# Changes to a minibinder against an AraC-family regulator

The target was an AraC-family transcriptional regulator from Vibrionaceae, possibly a single domain of it.

Target sequence: MKAQFEKVEYAQDSSWQLLIRRLESIPFEWHFHPEFELTLTLNSAGERYIGDTISEYGDYDLVLLGPNIPHTWQSRTSLDSGLEQRVYVLWFDMQWIQEVARLFPECRSVLPC

The binder was a helical protein of 74 residues.

Starting sequence: MEEEILKEARELGRKAMEEGFAKAGLSEDEIEEMLRALRELTKKLPEEYKEKVYEHFLIGVAEEIEKRKKEENR

The target's site was a largely hydrophobic set of strands, including W16, L18, I20, L38, L40, Y60, Y88 and L90, bordered by R22, R86 and a helix bearing W96. The binder lay against it mainly through helix 3. All structures and changes in binding described here were predicted, and none was measured.

Each mutant was made from the running best, initially the starting design, and compared with it.

## E66K

Binder E66, in helix 3, hydrogen-bonded to target S15, including its backbone, and touched W16. With lysine, the modelled interface deteriorated sharply. No reliable pose emerged, perhaps because lysine cannot accept hydrogen bonds as a carboxylate does.

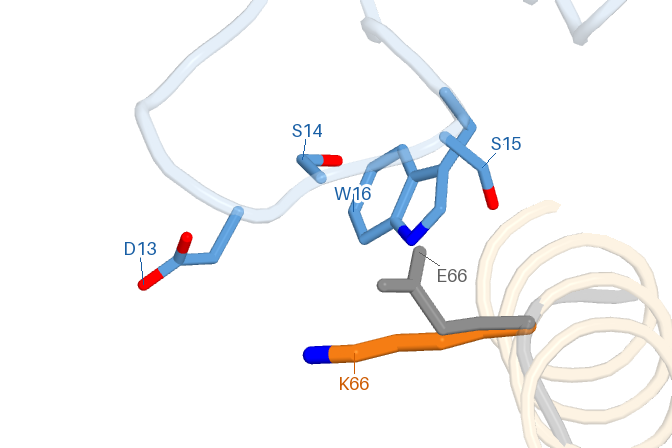
E66K near target S15 and W16, with the old side chain gray, the new one orange and target residues blue. Here and below, any dashes link polar atoms that lie close in one sampled model; some don't hold up in repeat predictions, and the text doesn't count them.

## A16M/M17Q/A62G

In binder helix 1, A16 had no lasting contact and M17 touched target M94. In helix 3, A62 met target W16 and L90. The modelled interface deteriorated greatly, leaving the binder's placement uncertain. Lost hydrophobic contact may have contributed, but no single change could be blamed.

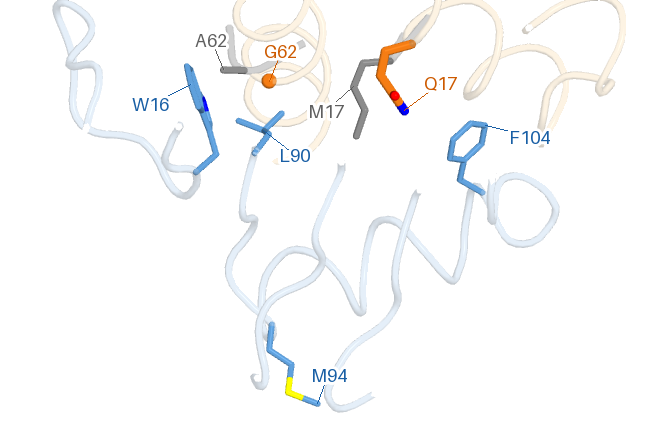
A62G and M17Q with target W16, L90 and M94.

## E51L

Binder E51, in helix 3, formed a salt bridge with target R22 and rested against Y88. Leucine brought a large deterioration in the modelled interface, with no dependable pose. This arginine-bearing edge probably needed the negative charge.

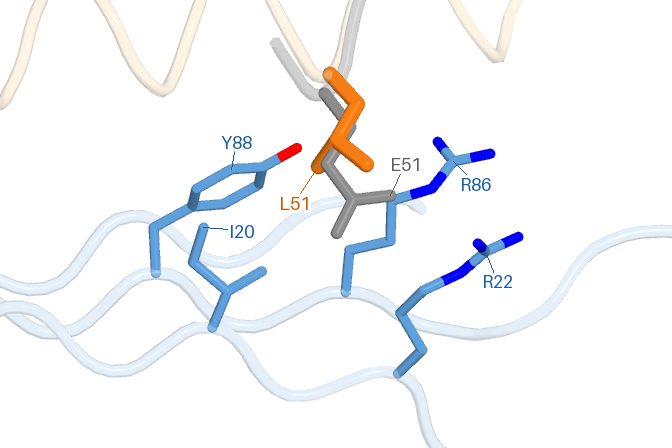
E51L among target I20, R22, R86 and Y88.

## R68N

Binder R68, late in helix 3, lay against target W96. The modelled interface deteriorated, and the pose became uncertain. Asparagine was probably too short to cover the indole ring, and it also favors helices less.

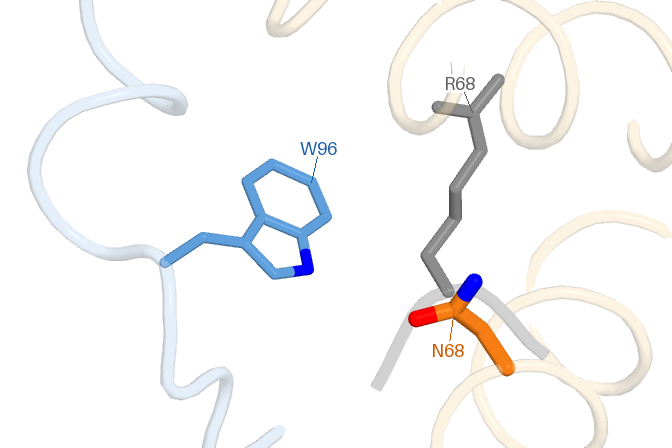
R68N beside target W96.

## E32S/R39Y/Y54F

In binder helix 2, E32 had no regular partner and R39 touched target Y60. Y54, in helix 3, sat among target L40, L42, Y60 and Y88, hydrogen-bonding to Y60. The modelled interface deteriorated severely, without a trustworthy pose. Phenylalanine could not supply that hydrogen bond, though its effect was not isolated.

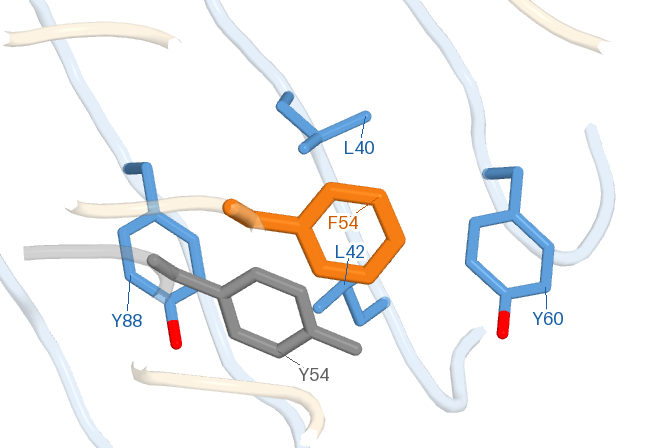
Y54F among target L40, L42, Y60 and Y88.

## L26I/E55M/K69Q

Binder loop residue L26 grazed target F104. In helix 3, E55 touched target I20, while K69 formed a salt bridge with target D93 and met W96. A large deterioration of the modelled interface followed, with placement unresolved. Removing the salt bridge was one possible cause among several.

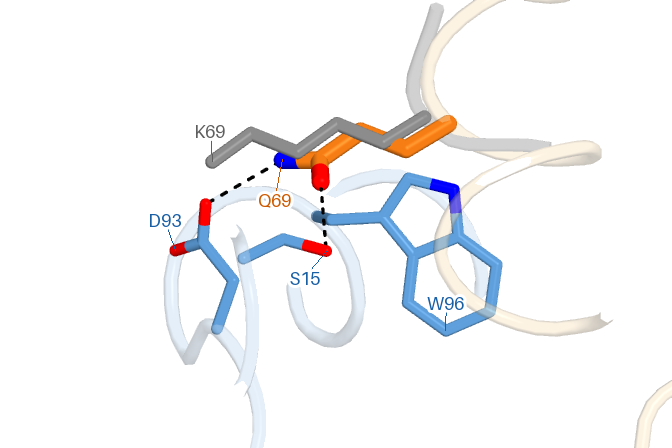
K69Q near target S15, D93 and W96.

## Y54H

Binder Y54, nestled among target L40, L42, Y60 and Y88 and hydrogen-bonded to Y60, was now changed alone. The modelled interface improved, and this mutant became the running best.

Histidine kept those contacts and added a hydrogen bond to target Y88, suggesting that a compact polar ring suited the two tyrosines. Target R86 switched its salt bridge from binder E47 to E51, and binder L38 reached target Y60. Binder E66 lost its bond to the backbone of target S15.

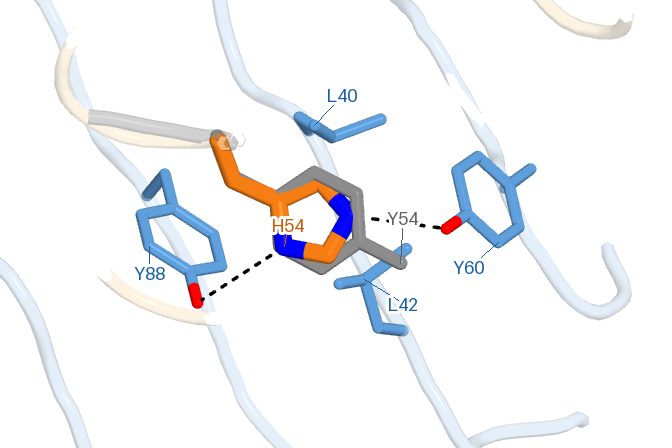
Y54H with target L40, L42, Y60 and Y88.

## A24G

Binder A24, in a loop, brushed target R102 and L103. The modelled interface held steady, and the change was not kept. Glycine still skimmed R102, while contacts elsewhere were both gained and lost, so the methyl group apparently mattered little.

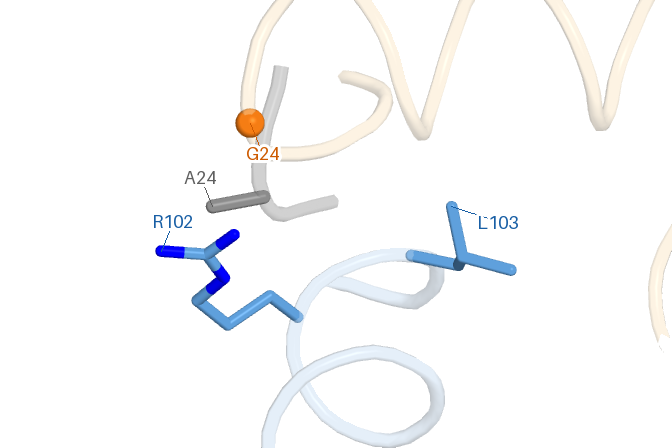
A24G near target R102 and L103.

## E55L

In the running best, binder E55 lay across target L18 and I20. With leucine, the modelled interface deteriorated. The new side chain kept both neighbors and reached target Y88, but binder F21, H54 and L58 lost contact with target M94, L40 and L38, respectively. Binder E72 also approached the like-charged target E99. These shifts may have outweighed the local gain.

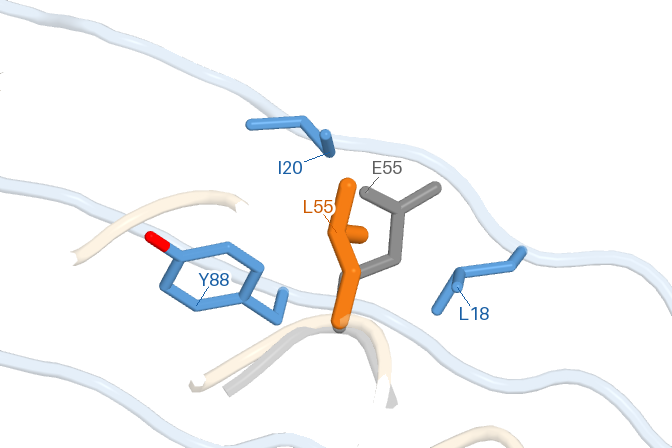
L55 in place of E55, with target L18, I20 and Y88.

## L58N

Binder L58, midway along helix 3, contacted target L18, L38 and Y88. The modelled interface deteriorated drastically, and no credible pose remained. Burying a polar amide in this hydrophobic patch was probably costly.

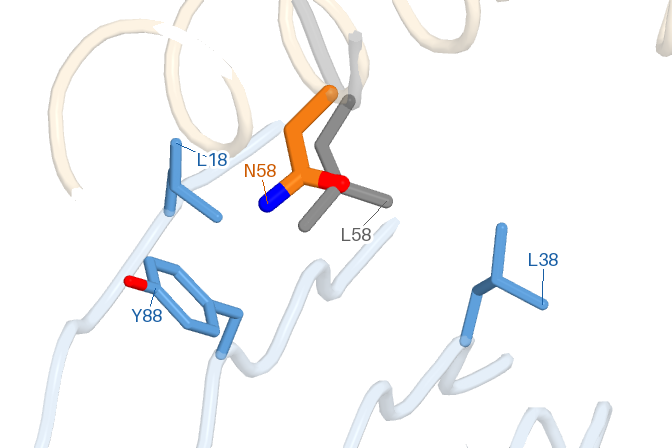
L58N laid onto the earlier design's pose, with target L18, L38 and Y88.

## L35W

Binder L35, in helix 2, rested on target L62. Tryptophan made the modelled interface deteriorate steeply. The pose was unreliable, but the indole was plausibly too bulky for the space.

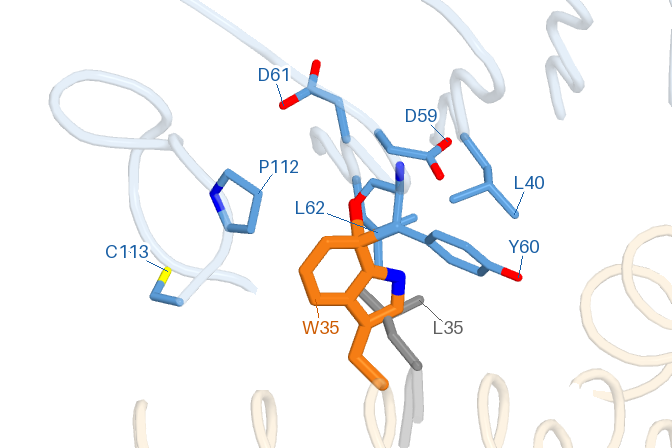
L35W near target L40, Y60 and L62.

## G20F

Binder G20, in helix 1, made only glancing contact with target L103. Here the modelled interface improved, and G20F joined Y54H in the running best. The ring reached target L64 and F104, probably filling hydrophobic space that glycine had left empty. Replacing glycine may also have steadied the helix.

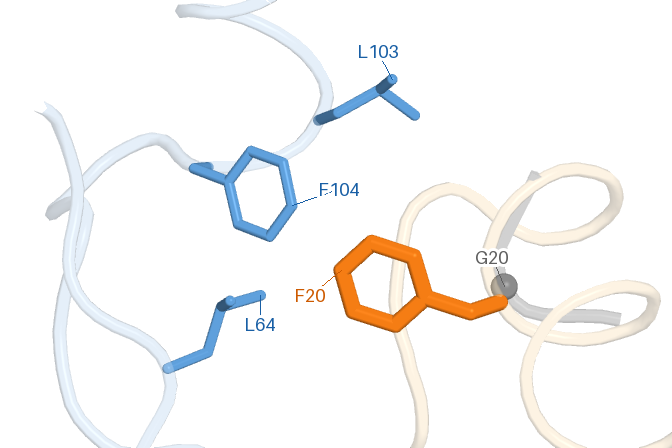
G20F with target L64, L103 and F104.

## E55D

Binder E55, still against target L18 and I20, was shortened to aspartate. The modelled interface deteriorated heavily, with no well-defined pose. Charge alone was evidently insufficient. Taken with E55L, this suggested that glutamate's reach and polar tip both mattered.

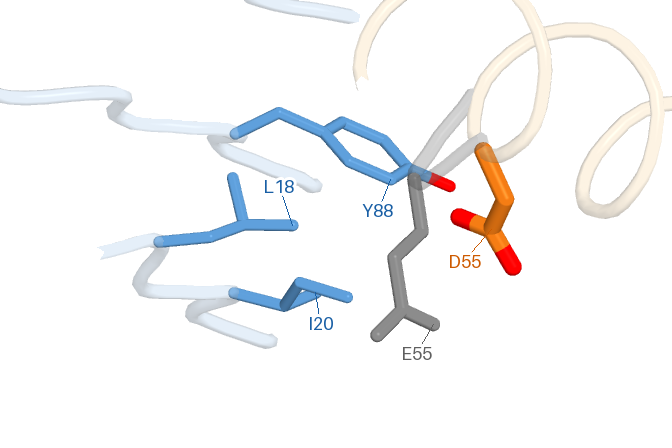
E55D beside target L18, I20 and Y88.

## L58F

Binder L58, contacting target L18, L38 and Y88, became aromatic. The modelled interface was essentially unchanged, so leucine stayed. Phenylalanine additionally reached target L40 and L90, but binder H54 lost contact with that same L40, possibly cancelling the gain.

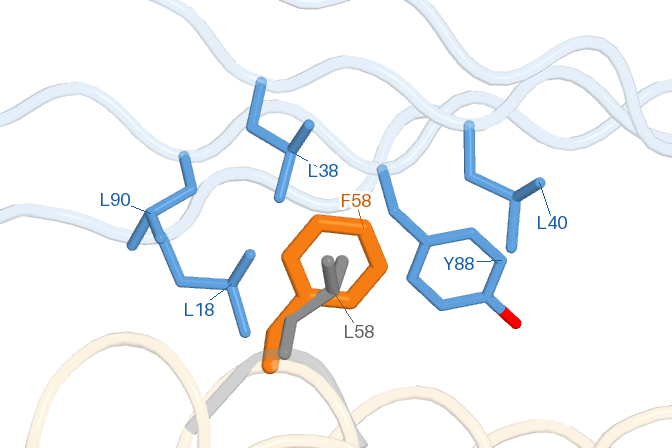
L58F among target L18, L38, L40, Y88 and L90.

## E72V

Binder E72, at the end of helix 3, touched target W96. Valine left the modelled interface much as it was and was not adopted. It also touched W96, so the contact seemingly did not require a charge.

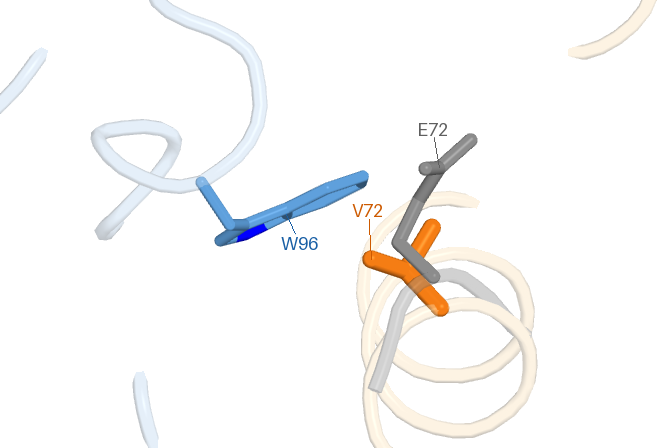
E72V beside target W96.

## Y49E/V61F/E72V

All three binder positions lay in helix 3. Y49 had no stable contact, V61 touched target L38 and L90, and E72 met target W96. Together the changes improved the modelled interface, and all entered the running best.

E49 remained clear of the target, F61 retained target L38 but not L90, and V72 stayed against W96. Binder F57 gained contact with target L40, while binder H54 lost its hydrogen bond to target Y88. E72V alone had been neutral, which pointed to the other changes or the combination, but the contacts did not clearly explain the gain.

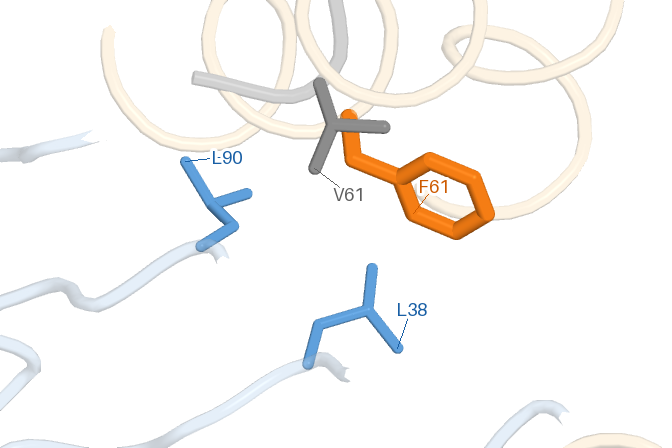
V61F with target L38 and L90.

## M1S

Binder M1, at the N terminus, had no consistent target contact. The modelled interface showed no real change, and methionine was retained. Serine was likewise unengaged, and a new contact between binder A24 and target F104 brought no evident benefit.

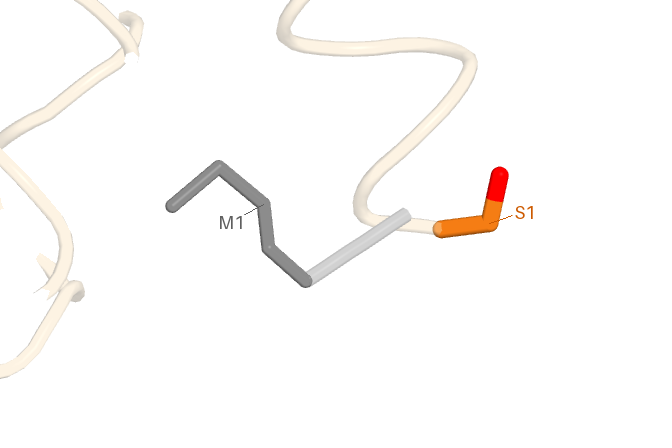
M1S, with the old binder laid onto the new pose and no target residue close enough to draw.

## L58W

Binder L58, still against target L18, L38 and Y88, became tryptophan. The deterioration in the modelled interface was large, and no convincing pose was found. Given the results with asparagine and phenylalanine, the pocket seemed to be hydrophobic but limited in size.

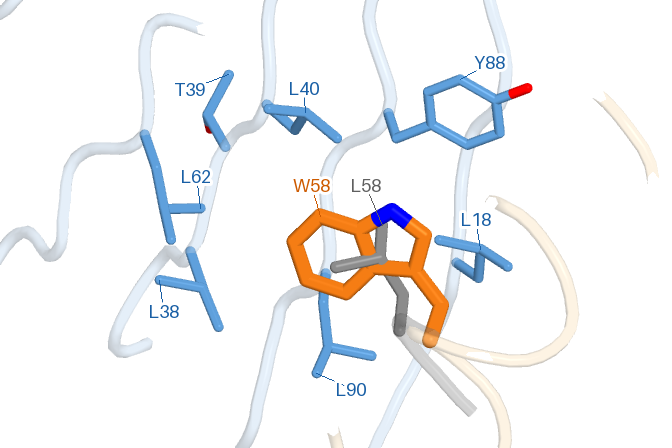
L58W surrounded by target L18, L38, L40, Y88 and L90.

## A16M/L58F/A62G

Binder A16 had no persistent contact, L58 touched target L18, L38 and Y88, and A62 met target W16 and L90. The modelled interface neither improved nor deteriorated appreciably, and the running best stood.

The pose shifted. Binder M16 reached target L38, F58 added target L40 and L90, and the G62 backbone hydrogen-bonded to target W16. Binder F20 gained target F36 and F92, but binder E51 slipped off target I20 and Y88, and binder L38 off target Y60. Gains and losses may have balanced. Tolerance of A16M and A62G here cast suspicion on M17Q in the earlier mutant, although the backgrounds differed.

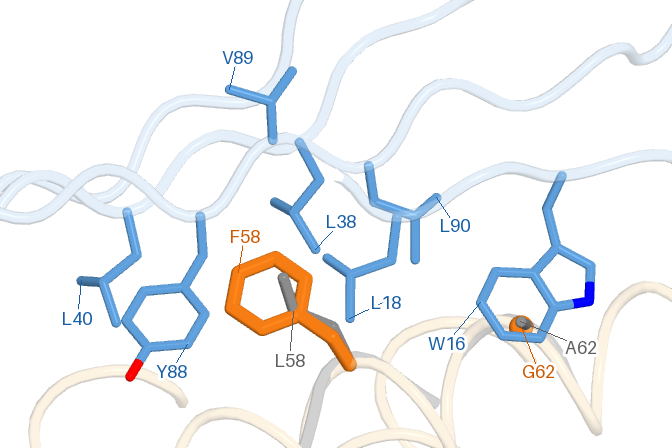
L58F and A62G with target W16, L18, L38, L40, Y88 and L90.

## G20F/Y49E/Y54H/V61F/E72V

The best design overall carried these five changes. Its modelled interface was greatly improved over the start and was predicted with confidence.

Final sequence: MEEEILKEARELGRKAMEEFFAKAGLSEDEIEEMLRALRELTKKLPEEEKEKVHEHFLIGFAEEIEKRKKEVNR

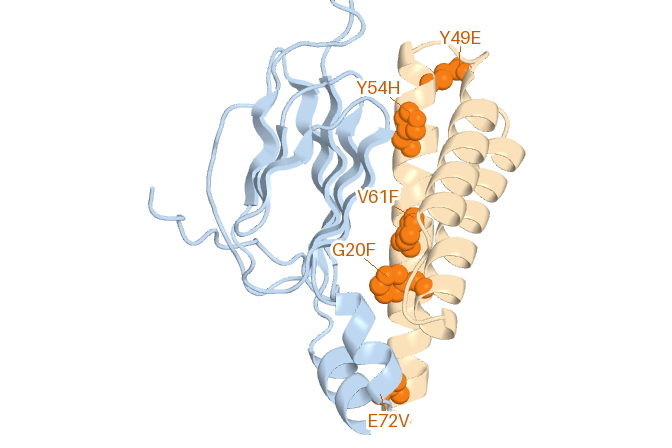
The final complex, with the target pale blue, the binder pale orange and the changed side chains as orange spheres.

## What the target wants from a binder

The predictions favored binder helix 3 laid along the target's hydrophobic strands. Position 58 suited leucine or phenylalanine against target L18, L38 and Y88, and position 54 preferred histidine to tyrosine beside target Y60 and Y88. Phenylalanine at binder position 20 helped by reaching toward target L64. Binder F61 against target L38 was supported only as part of a combination.

Around this core, the models favored glutamate at binder position 51 for target R22 and R86, at 55 across target L18 and I20, and at 66 for target S15. Binder R68 was worth keeping against target W96, whereas position 72 accepted glutamate or valine.

The changes to avoid, by prediction, were tryptophan at binder position 35 or 58, asparagine at 58 or 68, leucine at 51 or 55, aspartate at 55 and lysine at 66. Added hydrophobic contact did not reliably improve the modelled interface when neighboring contacts were lost.